# Refining an antibody against a Chitinolyticbacter monooxygenase

An arginine on a helix, held between two acidic side chains of the starting antibody, was the most distinctive residue of this site. The target was an antibiotic biosynthesis monooxygenase from Chitinolyticbacter, and the binder was an Fv made of heavy and light variable domains.

Target sequence: MFSQIVQFRLLAATEVDHFEALIDEMIAWLRAQPGFAGYQLFRAGRDGIDLIHWHDEAGCRASLAAFIETRLAQVLMALCEPQCNSFFGACRRWNGGTSLLLRQD

Starting design: VH: QVQLVQSGAEVKKPGASVKVSCKASGYTFTDEDMNWVRQAPGQGLEWIGVILPKEDLKWLDQKFKDRVTITVDKSTSTAYMELSSLRSEDTAVYYCARLASSSSPFDYWGQGTLVTVSS VL: EIVLTQSPATLSLSPGERATLSCRASESSLDGYVLKLNWFQQKPGQPPKLLIHATSKLESGVPSRFSGSGSGTDFTLTISSLEPEDFAVYFCQQRFFIMKTFGGGTKVEIK

The predicted pose of the binder on its target:
């Protein structure tokens, strides 16, 4: 499993319901991509972290390179403050249940 | 038959403002983003920013954020870019552009608007 | 943020020669995303025309003598055999979501 983890902050003017409706569109797009393994979104007020999980790094990099060219990606970026932090890495340790969305296919 | 038609050339003095218009036709104006790019004489292309007309969302390059205002009028399918506190270095051709994406394979550029800033 | 540096500034060649234009990025990735570049051609008095997207993919209607390649920080536009209509200015461009950045350009002129 290989994951992208993004820390972001919504603009003060961003409507949360609008943002989350666009996230649902993004999830639908991600589910159509080869090697997509799951998605998690965490929010605390305007602060957020999302995790996109992939079977491998190649699938992650290819799908995200295609995503950034979509209009959906442009809109999502424009709803957030310009500074965000991304992390890309392999899952080295997992100690959890087997019912996670990360194992679907 | 996508067309972007820009307002005419302008001559301005330092410290003034200029507002360039870009009227779009041949597509649904709110479905596509509108970019602004400038080119000083003998120089390269410089991206100014973009407006997403459907969402009324904007993003400006940091060097322009204090002096540029980008707007749209959806009823006339027209985008506007206003540059304030003009300097001689702002002399350029200003373009509006609907840039290609994965779902829209062609660029469409306005004819350009020459803005000359002279003292 | 990414700075794109094109070299040479001017390339003086004859028709039929091979042109090699370089674009160097200040970083190999932006926020963990691997860089891919677009290439534009601009003739005098005209707006730019997109030739290549995603580093190496030719746009529809662009002659096969044009090719793009590169990875990391080093990217290249190649014209295998220059035609008279290819003497123009060429720009590389990087996209990162909503943001765009252009290189300074390379003028290909007749020797």
């Amino acid at each position: 499993m290989f994951s992208q983890i993004v820390q972001f902050r919504l603009l003060a003017a961003t409507e949360v319901d609008h943002f989350e409706a666009l996230i649902d569109e993004m999830i639908a797009w991600l589910r159509a991509q080869p090697g997509f393994a799951g998605y998690q979104l965490f929010r605390a007020g305007r602060d957020g972290i999302d995790l996109i999980h992939w079977h491998d790094e190649a699938g992650c990099r290819a799908s995200l390179a295609a995503f950034i060219e979509t209009r959906l990606a442009q809109v999502l970026m424009a709803l957030c403050e310009p500074q965000c932090n991304s992390f890309f890495g392999a899952c080295r340790r997992w100690n959890g249940g087997t019912s996670l969305l990360l194992r679907q296919d | 038959q996508v067309q972007l038609v820009q307002s005419g050339a302008e001559v301005k003095k330092p410290g003034a403002s200029v507002k360039v218009s870009c009227k779009a036709s041949g597509y649904t104006f709110t479905d596509e983003d509108m970019n602004w790019v400038r080119q000083a004489p003998g120089q390269g292309l410089e991206w100014i920013g973009v407006i997403l007309p459907k969402e009324d969302l904007k993003w400006l390059d940091q060097k322009f954020k204090d002096r540029v205002t980008i707007t749209v009028d959806k009823s006339t399918s027209t985008a506007y870019m206003e540059l304030s506190s003009l300097r001689s270095e702002d002399t350029a051709v200003y373009y509006c552009a609907r840039l290609a994406s994965s779902s829209s394979p062609f660029d469409y550029w306005g004819q350009g608007t020459l803005v000359t800033v002279s003292s | 943020e990414i700075v794109l540096t094109q070299s040479p500034a001017t390339l003086s060649l004859s028709p039929g020669e091979r042109a090699t234009l370089s674009c160097r990025a200040s970083e190999s990735s932006l926020d963990g995303y691997v860089l891919k570049l677009n290439w534009f051609q601009q003739k005098p008095g005209q707006p730019p025309k997109l030739l290549i997207h995603a580093t190496s993919k030719l746009e529809s209607g662009v002659p096969s003598r044009f090719s793009g390649s590169g990875s990391g920080t080093d990217f290249t536009l190649t014209i295998s055999s220059l035609e008279p209509e290819d003497f123009a200015v060429y720009f590389c461009q990087q996209r990162f979501f909503i943001m765009k950045t252009f290189g300074g350009g390379t003028k290909v002129e007749i020797k």

All structures here were predicted, and every binding verdict was computed from them rather than measured. Numbering runs sequentially along each chain, without an antibody numbering scheme. Binder residues are labelled heavy or light, and the rest belong to the target.

At the start, the heavy chain formed salt bridges with that arginine, Arg71, and covered the hydrophobic surface from Val75 to Pro82. The light chain gathered around Ile68 and Met77 and reached the neighbouring strands. Each variant was built from the best design so far, called the incumbent.

## The light chain, from Met77 to the strands

Light F96L was predicted to be a far worse binder. Light Phe96 had rested against Met77, whereas the leucine variant could not be placed confidently on the target. Since leucine is also hydrophobic, the ring's size or flat shape probably mattered.

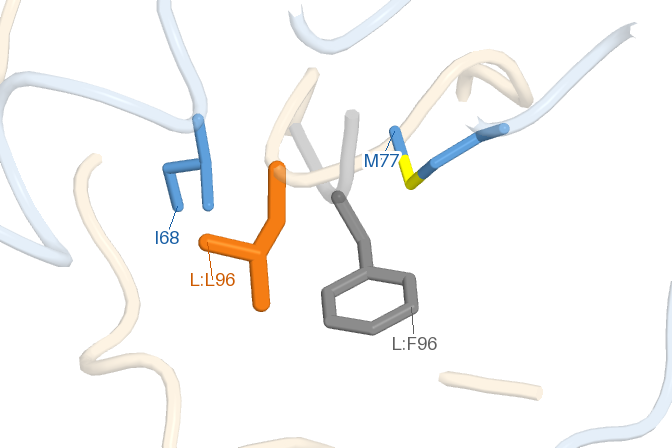
Light F96L near target Ile68 and Met77, with the old side chain gray, the new one orange and target residues blue. Dashes in these pictures mark polar contacts in a single prediction; the text counts only contacts that most of the models share.

Light Y33R brought a large predicted loss of affinity. The tyrosine had hydrogen-bonded to Gln4 while lying against Leu64, Ile68 and Phe88. No reliable complex emerged with arginine, whose charge was probably ill suited to those nonpolar neighbours.

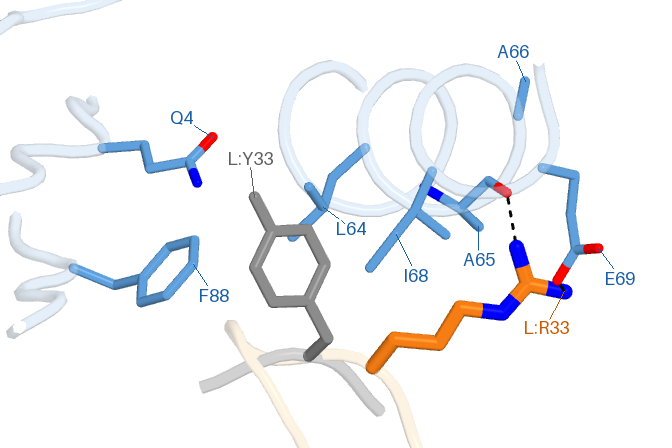
Light Y33R with target Gln4, Leu64, Ile68 and Phe88 among the surrounding residues.

Light D31E was a probable wash in the modelling, so the incumbent stayed. The aspartate had hydrogen-bonded to both the side chain and backbone of Ser86. The longer glutamate still made hydrogen bonds with Ser86 and also leaned on Cys84, suggesting room for either acid.

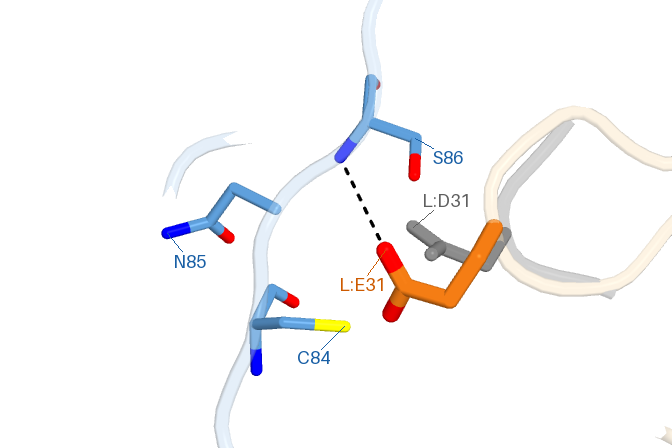
Light D31E beside target Cys84, Asn85 and Ser86.

## Both chains across the helical face

The variant heavy D33E + light Y33S + light I98K was modelled as much the weaker binder. The original residues had supplied, respectively, a salt bridge to Arg71, aromatic cover for the Leu64 patch, and contact with Met77 plus a backbone hydrogen bond to Gln74. The variant had no dependable binding geometry. Losing the ring or placing a charge by Met77 could each have hurt, but their effects were not separated.

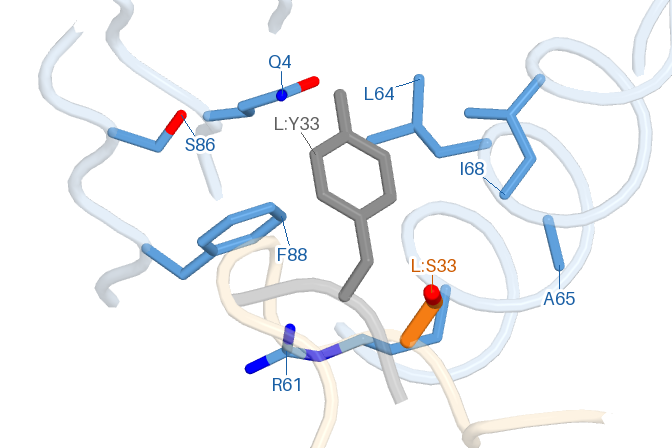
Light Y33S, overlaid on the earlier design's pose, near target Gln4, Leu64, Ile68 and Phe88.

The reading on heavy L57N was a steep fall in predicted affinity. The leucine had nestled against Ala78 and Leu79, and the variant found no convincing fit. Asparagine is similar in size but polar, and those two side chains offer an amide no hydrogen bonds in exchange for the water it would shed.

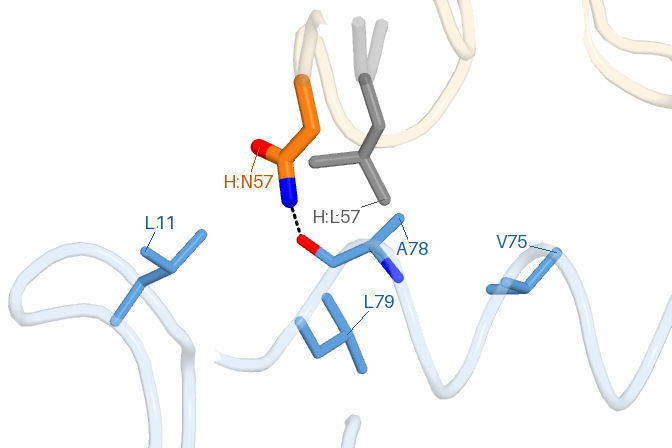
Heavy L57N with target Leu11, Val75, Ala78 and Leu79.

When light F97D was introduced, computed binding was greatly weakened. The phenylalanine had contacted Phe67, Ile68, Ala73 and Met77, with its backbone hydrogen-bonded to Gln74. Aspartate left the complex uncertain, probably because a small, charged group could not substitute for a ring in this hydrophobic cluster.

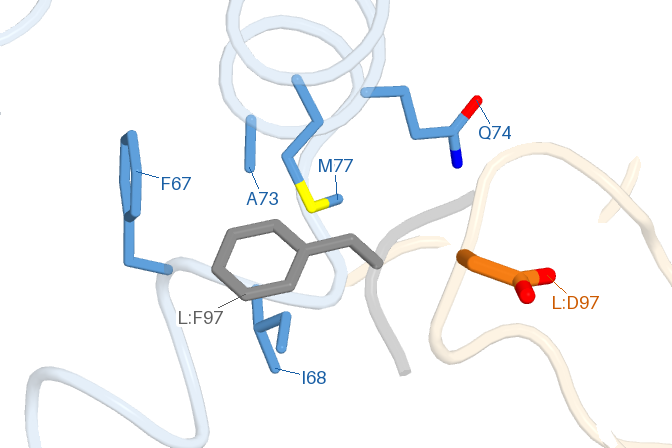
Light F97D among target Phe67, Ile68, Ala73, Gln74 and Met77.

Heavy D33E + heavy E55Y + light Y33F was expected to bind far worse. The replacements lengthened one acidic partner of Arg71, removed the other's charge, and deleted the hydroxyl that had bonded to Gln4. No trustworthy pose resulted, and no single replacement could be blamed. The starting design remained the incumbent.

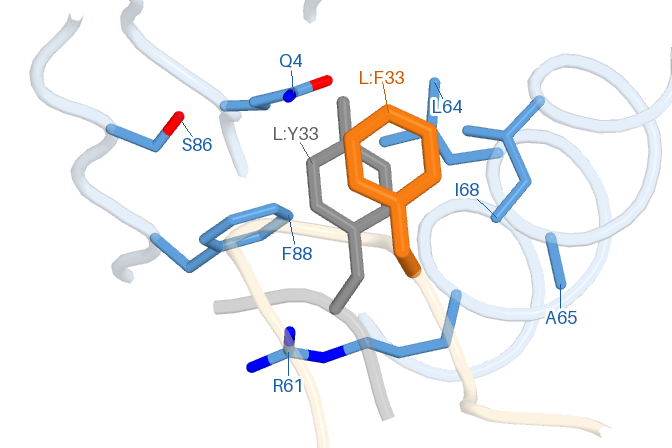
Light Y33F, overlaid on the earlier design's pose, near target Gln4, Leu64, Ile68 and Phe88.

## The CDR3 loops, from Glu69 to Ala78

Heavy S101F gave a predicted affinity gain and became the incumbent. The serine had only grazed Glu69, and the phenylalanine only grazed Glu69 and Thr70. Such faint contacts did not explain the gain.

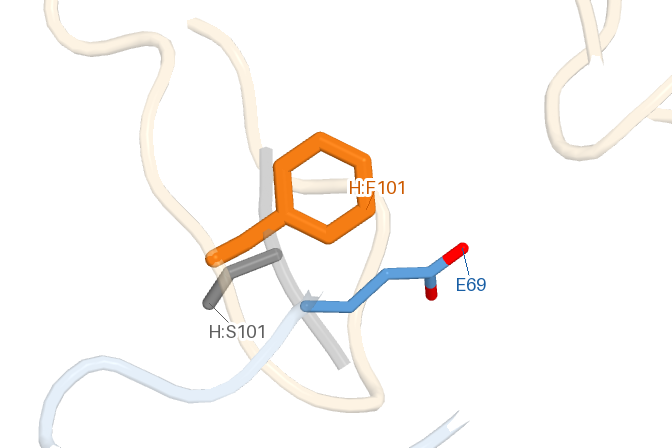
Heavy S101F beside target Glu69.

Light F96Y + light I98L + light M99I was a computed improvement, and all three were carried forward. Light Tyr96 merely brushed Met77, as the phenylalanine had in the incumbent. Light Leu98 kept the backbone hydrogen bond to Gln74 and added packing against Gln74, Met77 and Ala78. Light Ile99 met Met77, where the incumbent's methionine had lacked a steady contact, and heavy Ser102 gained contact with Glu69. A closer hydrophobic fit was a plausible cause, though the credit belonged to the set.

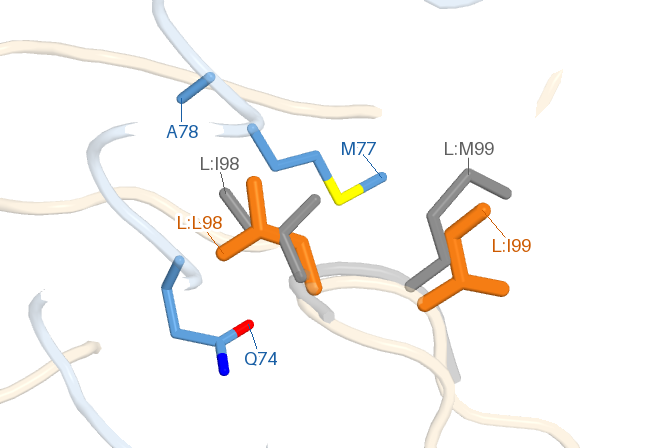
Light I98L + light M99I with target Gln74, Met77 and Ala78.

## Around Arg71 and the rim of the interface

The heavy K54E variant was the weaker binder in prediction. Both lysine and glutamate made only glancing contact with Arg71. Elsewhere, heavy Ser102 traded its backbone-to-backbone hydrogen bond with Glu69 for another hydrogen bond to that residue, while light Asp31 and light Phe97 gained packing on Ser86 and Gln74, respectively. An acid near an arginine can look attractive, but the lysine may have been balancing an already acidic part of the heavy chain.

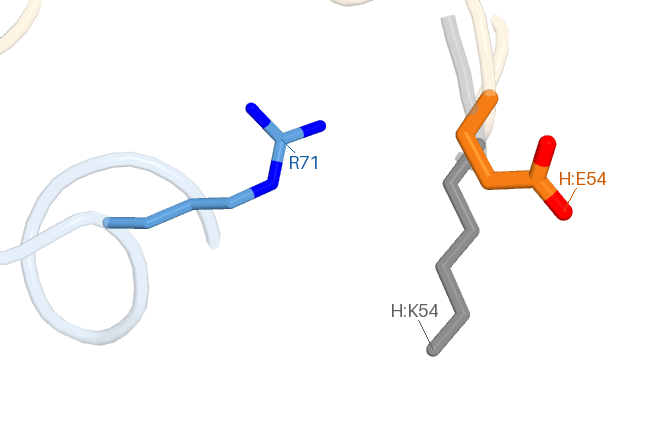
Heavy K54E near target Arg71.

The verdict on heavy K54E + heavy F101K + light Y96E was a large loss of predicted affinity. In the incumbent, heavy Phe101 now lay against Thr70, Arg71 and Gln74, while the other two residues scarcely reached the target. The variant could not be confidently positioned. A lysine beside Arg71 and the removal of two rings were possible liabilities, mixed with a replacement already unfavorable alone.

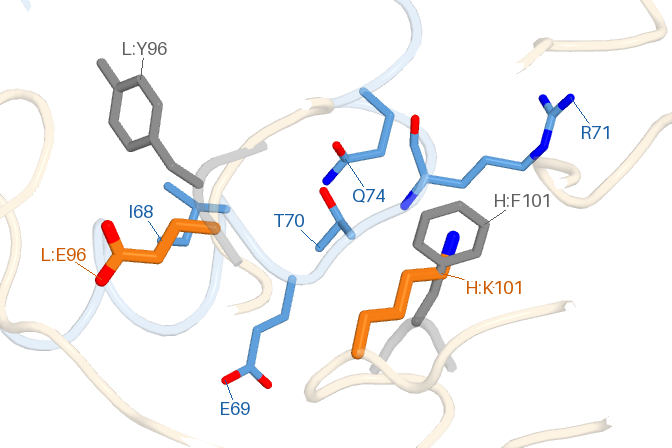
Heavy F101K + light Y96E, overlaid on the earlier design's pose, with target Ile68, Glu69, Thr70, Arg71 and Gln74.

When light Y96N was introduced alone, modelled binding was sharply weakened. The tyrosine had hardly touched Met77, yet asparagine yielded no credible complex. Together with the leucine result, this suggested that an aromatic ring here supported the loop's shape, a role that target contacts would not reveal.

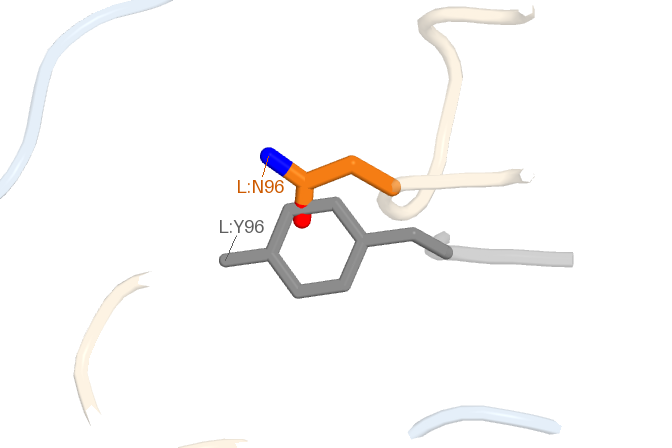
Light Y96N, with no target residue close enough to be drawn.

Heavy E32T was predicted to be a better binder and became the incumbent. The glutamate had only skimmed Arg71, whereas the threonine formed a hydrogen bond to it through its backbone. The smaller, neutral side chain may have let the loop settle closer to the arginine.

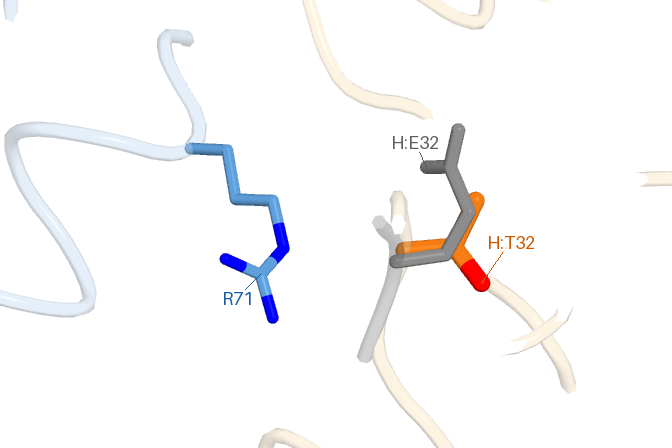
Heavy E32T beside target Arg71.

Heavy K54E, repeated on this new incumbent, produced a large predicted affinity loss. Again, both side chains stayed at the fringe of Arg71, so direct contacts explained neither the penalty nor its greater size. The lysine was retained.

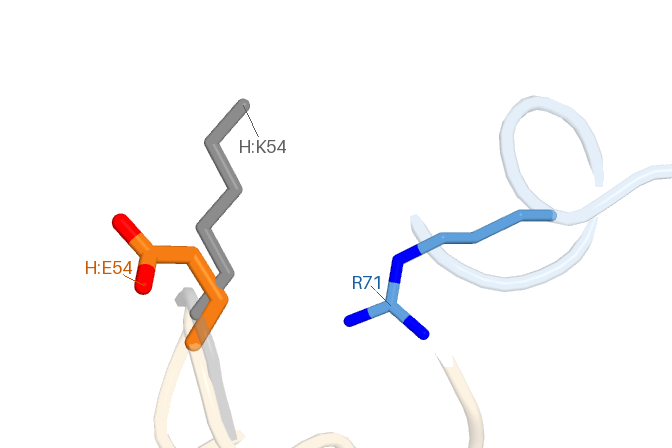
Heavy K54E with target Arg71.

Heavy F101L was an improvement in the modelling and was kept. The phenylalanine had contacted Thr70, Arg71 and Gln74, and leucine retained just the latter two. Since phenylalanine had earlier beaten serine, the position seemed to favor a hydrophobic group, with leucine perhaps fitting more easily along the arginine and glutamine side chains.

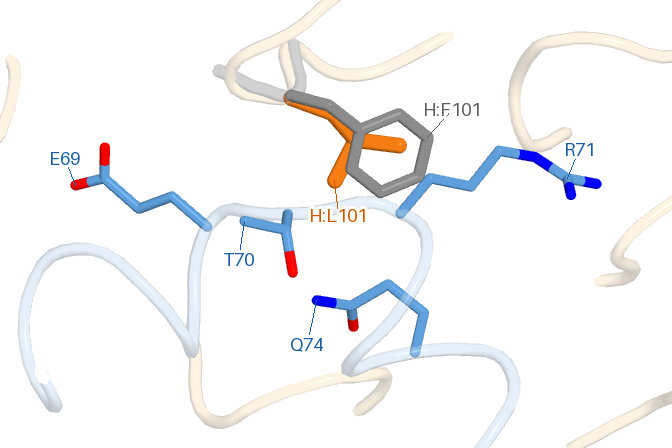
Heavy F101L with target Glu69, Thr70, Arg71 and Gln74.

## The interface as a whole

The best design carried heavy E32T + heavy S101L + light F96Y + light I98L + light M99I. It was predicted to bind far better than the start, with a confidently modelled interface.

Final design: VH: QVQLVQSGAEVKKPGASVKVSCKASGYTFTDTDMNWVRQAPGQGLEWIGVILPKEDLKWLDQKFKDRVTITVDKSTSTAYMELSSLRSEDTAVYYCARLALSSSPFDYWGQGTLVTVSS VL: EIVLTQSPATLSLSPGERATLSCRASESSLDGYVLKLNWFQQKPGQPPKLLIHATSKLESGVPSRFSGSGSGTDFTLTISSLEPEDFAVYFCQQRYFLIKTFGGGTKVEIK

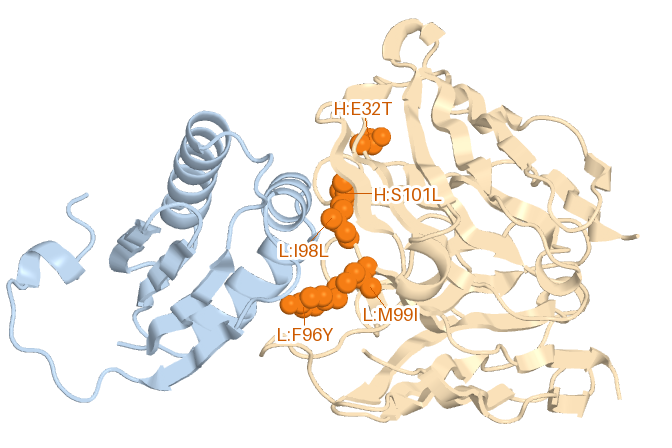
The whole final complex, with the target pale blue, the binder pale orange and side chains that differ from the start as orange spheres.

The predictions favored surrounding Arg71 with backbone hydrogen bonds from heavy Thr30, Asp31 and Thr32, a salt bridge from heavy Glu55, and nonpolar contact from heavy Leu101. The starting salt bridge from heavy Asp33 was no longer among the final contacts.

Across the helical face, they favored hydrophobic side chains: heavy Leu52, Leu57 and Trp59 and light Leu98 and Ile99 along the stretch from Gln74 to Pro82, and aromatic rings at light positions 33, 96 and 97 around Ile68. Hydrogen bonds completed the edges, from heavy Ser102 to Glu69, light Gly32 to Arg61, light Tyr33 to Gln4, and either acid at light position 31 to Ser86.

They disfavored charged or small polar replacements at light positions 33 and 97 or heavy position 57, loss of the ring at light position 96, and charge reversal at heavy Lys54. Those last two positions mattered even when they scarcely touched the target.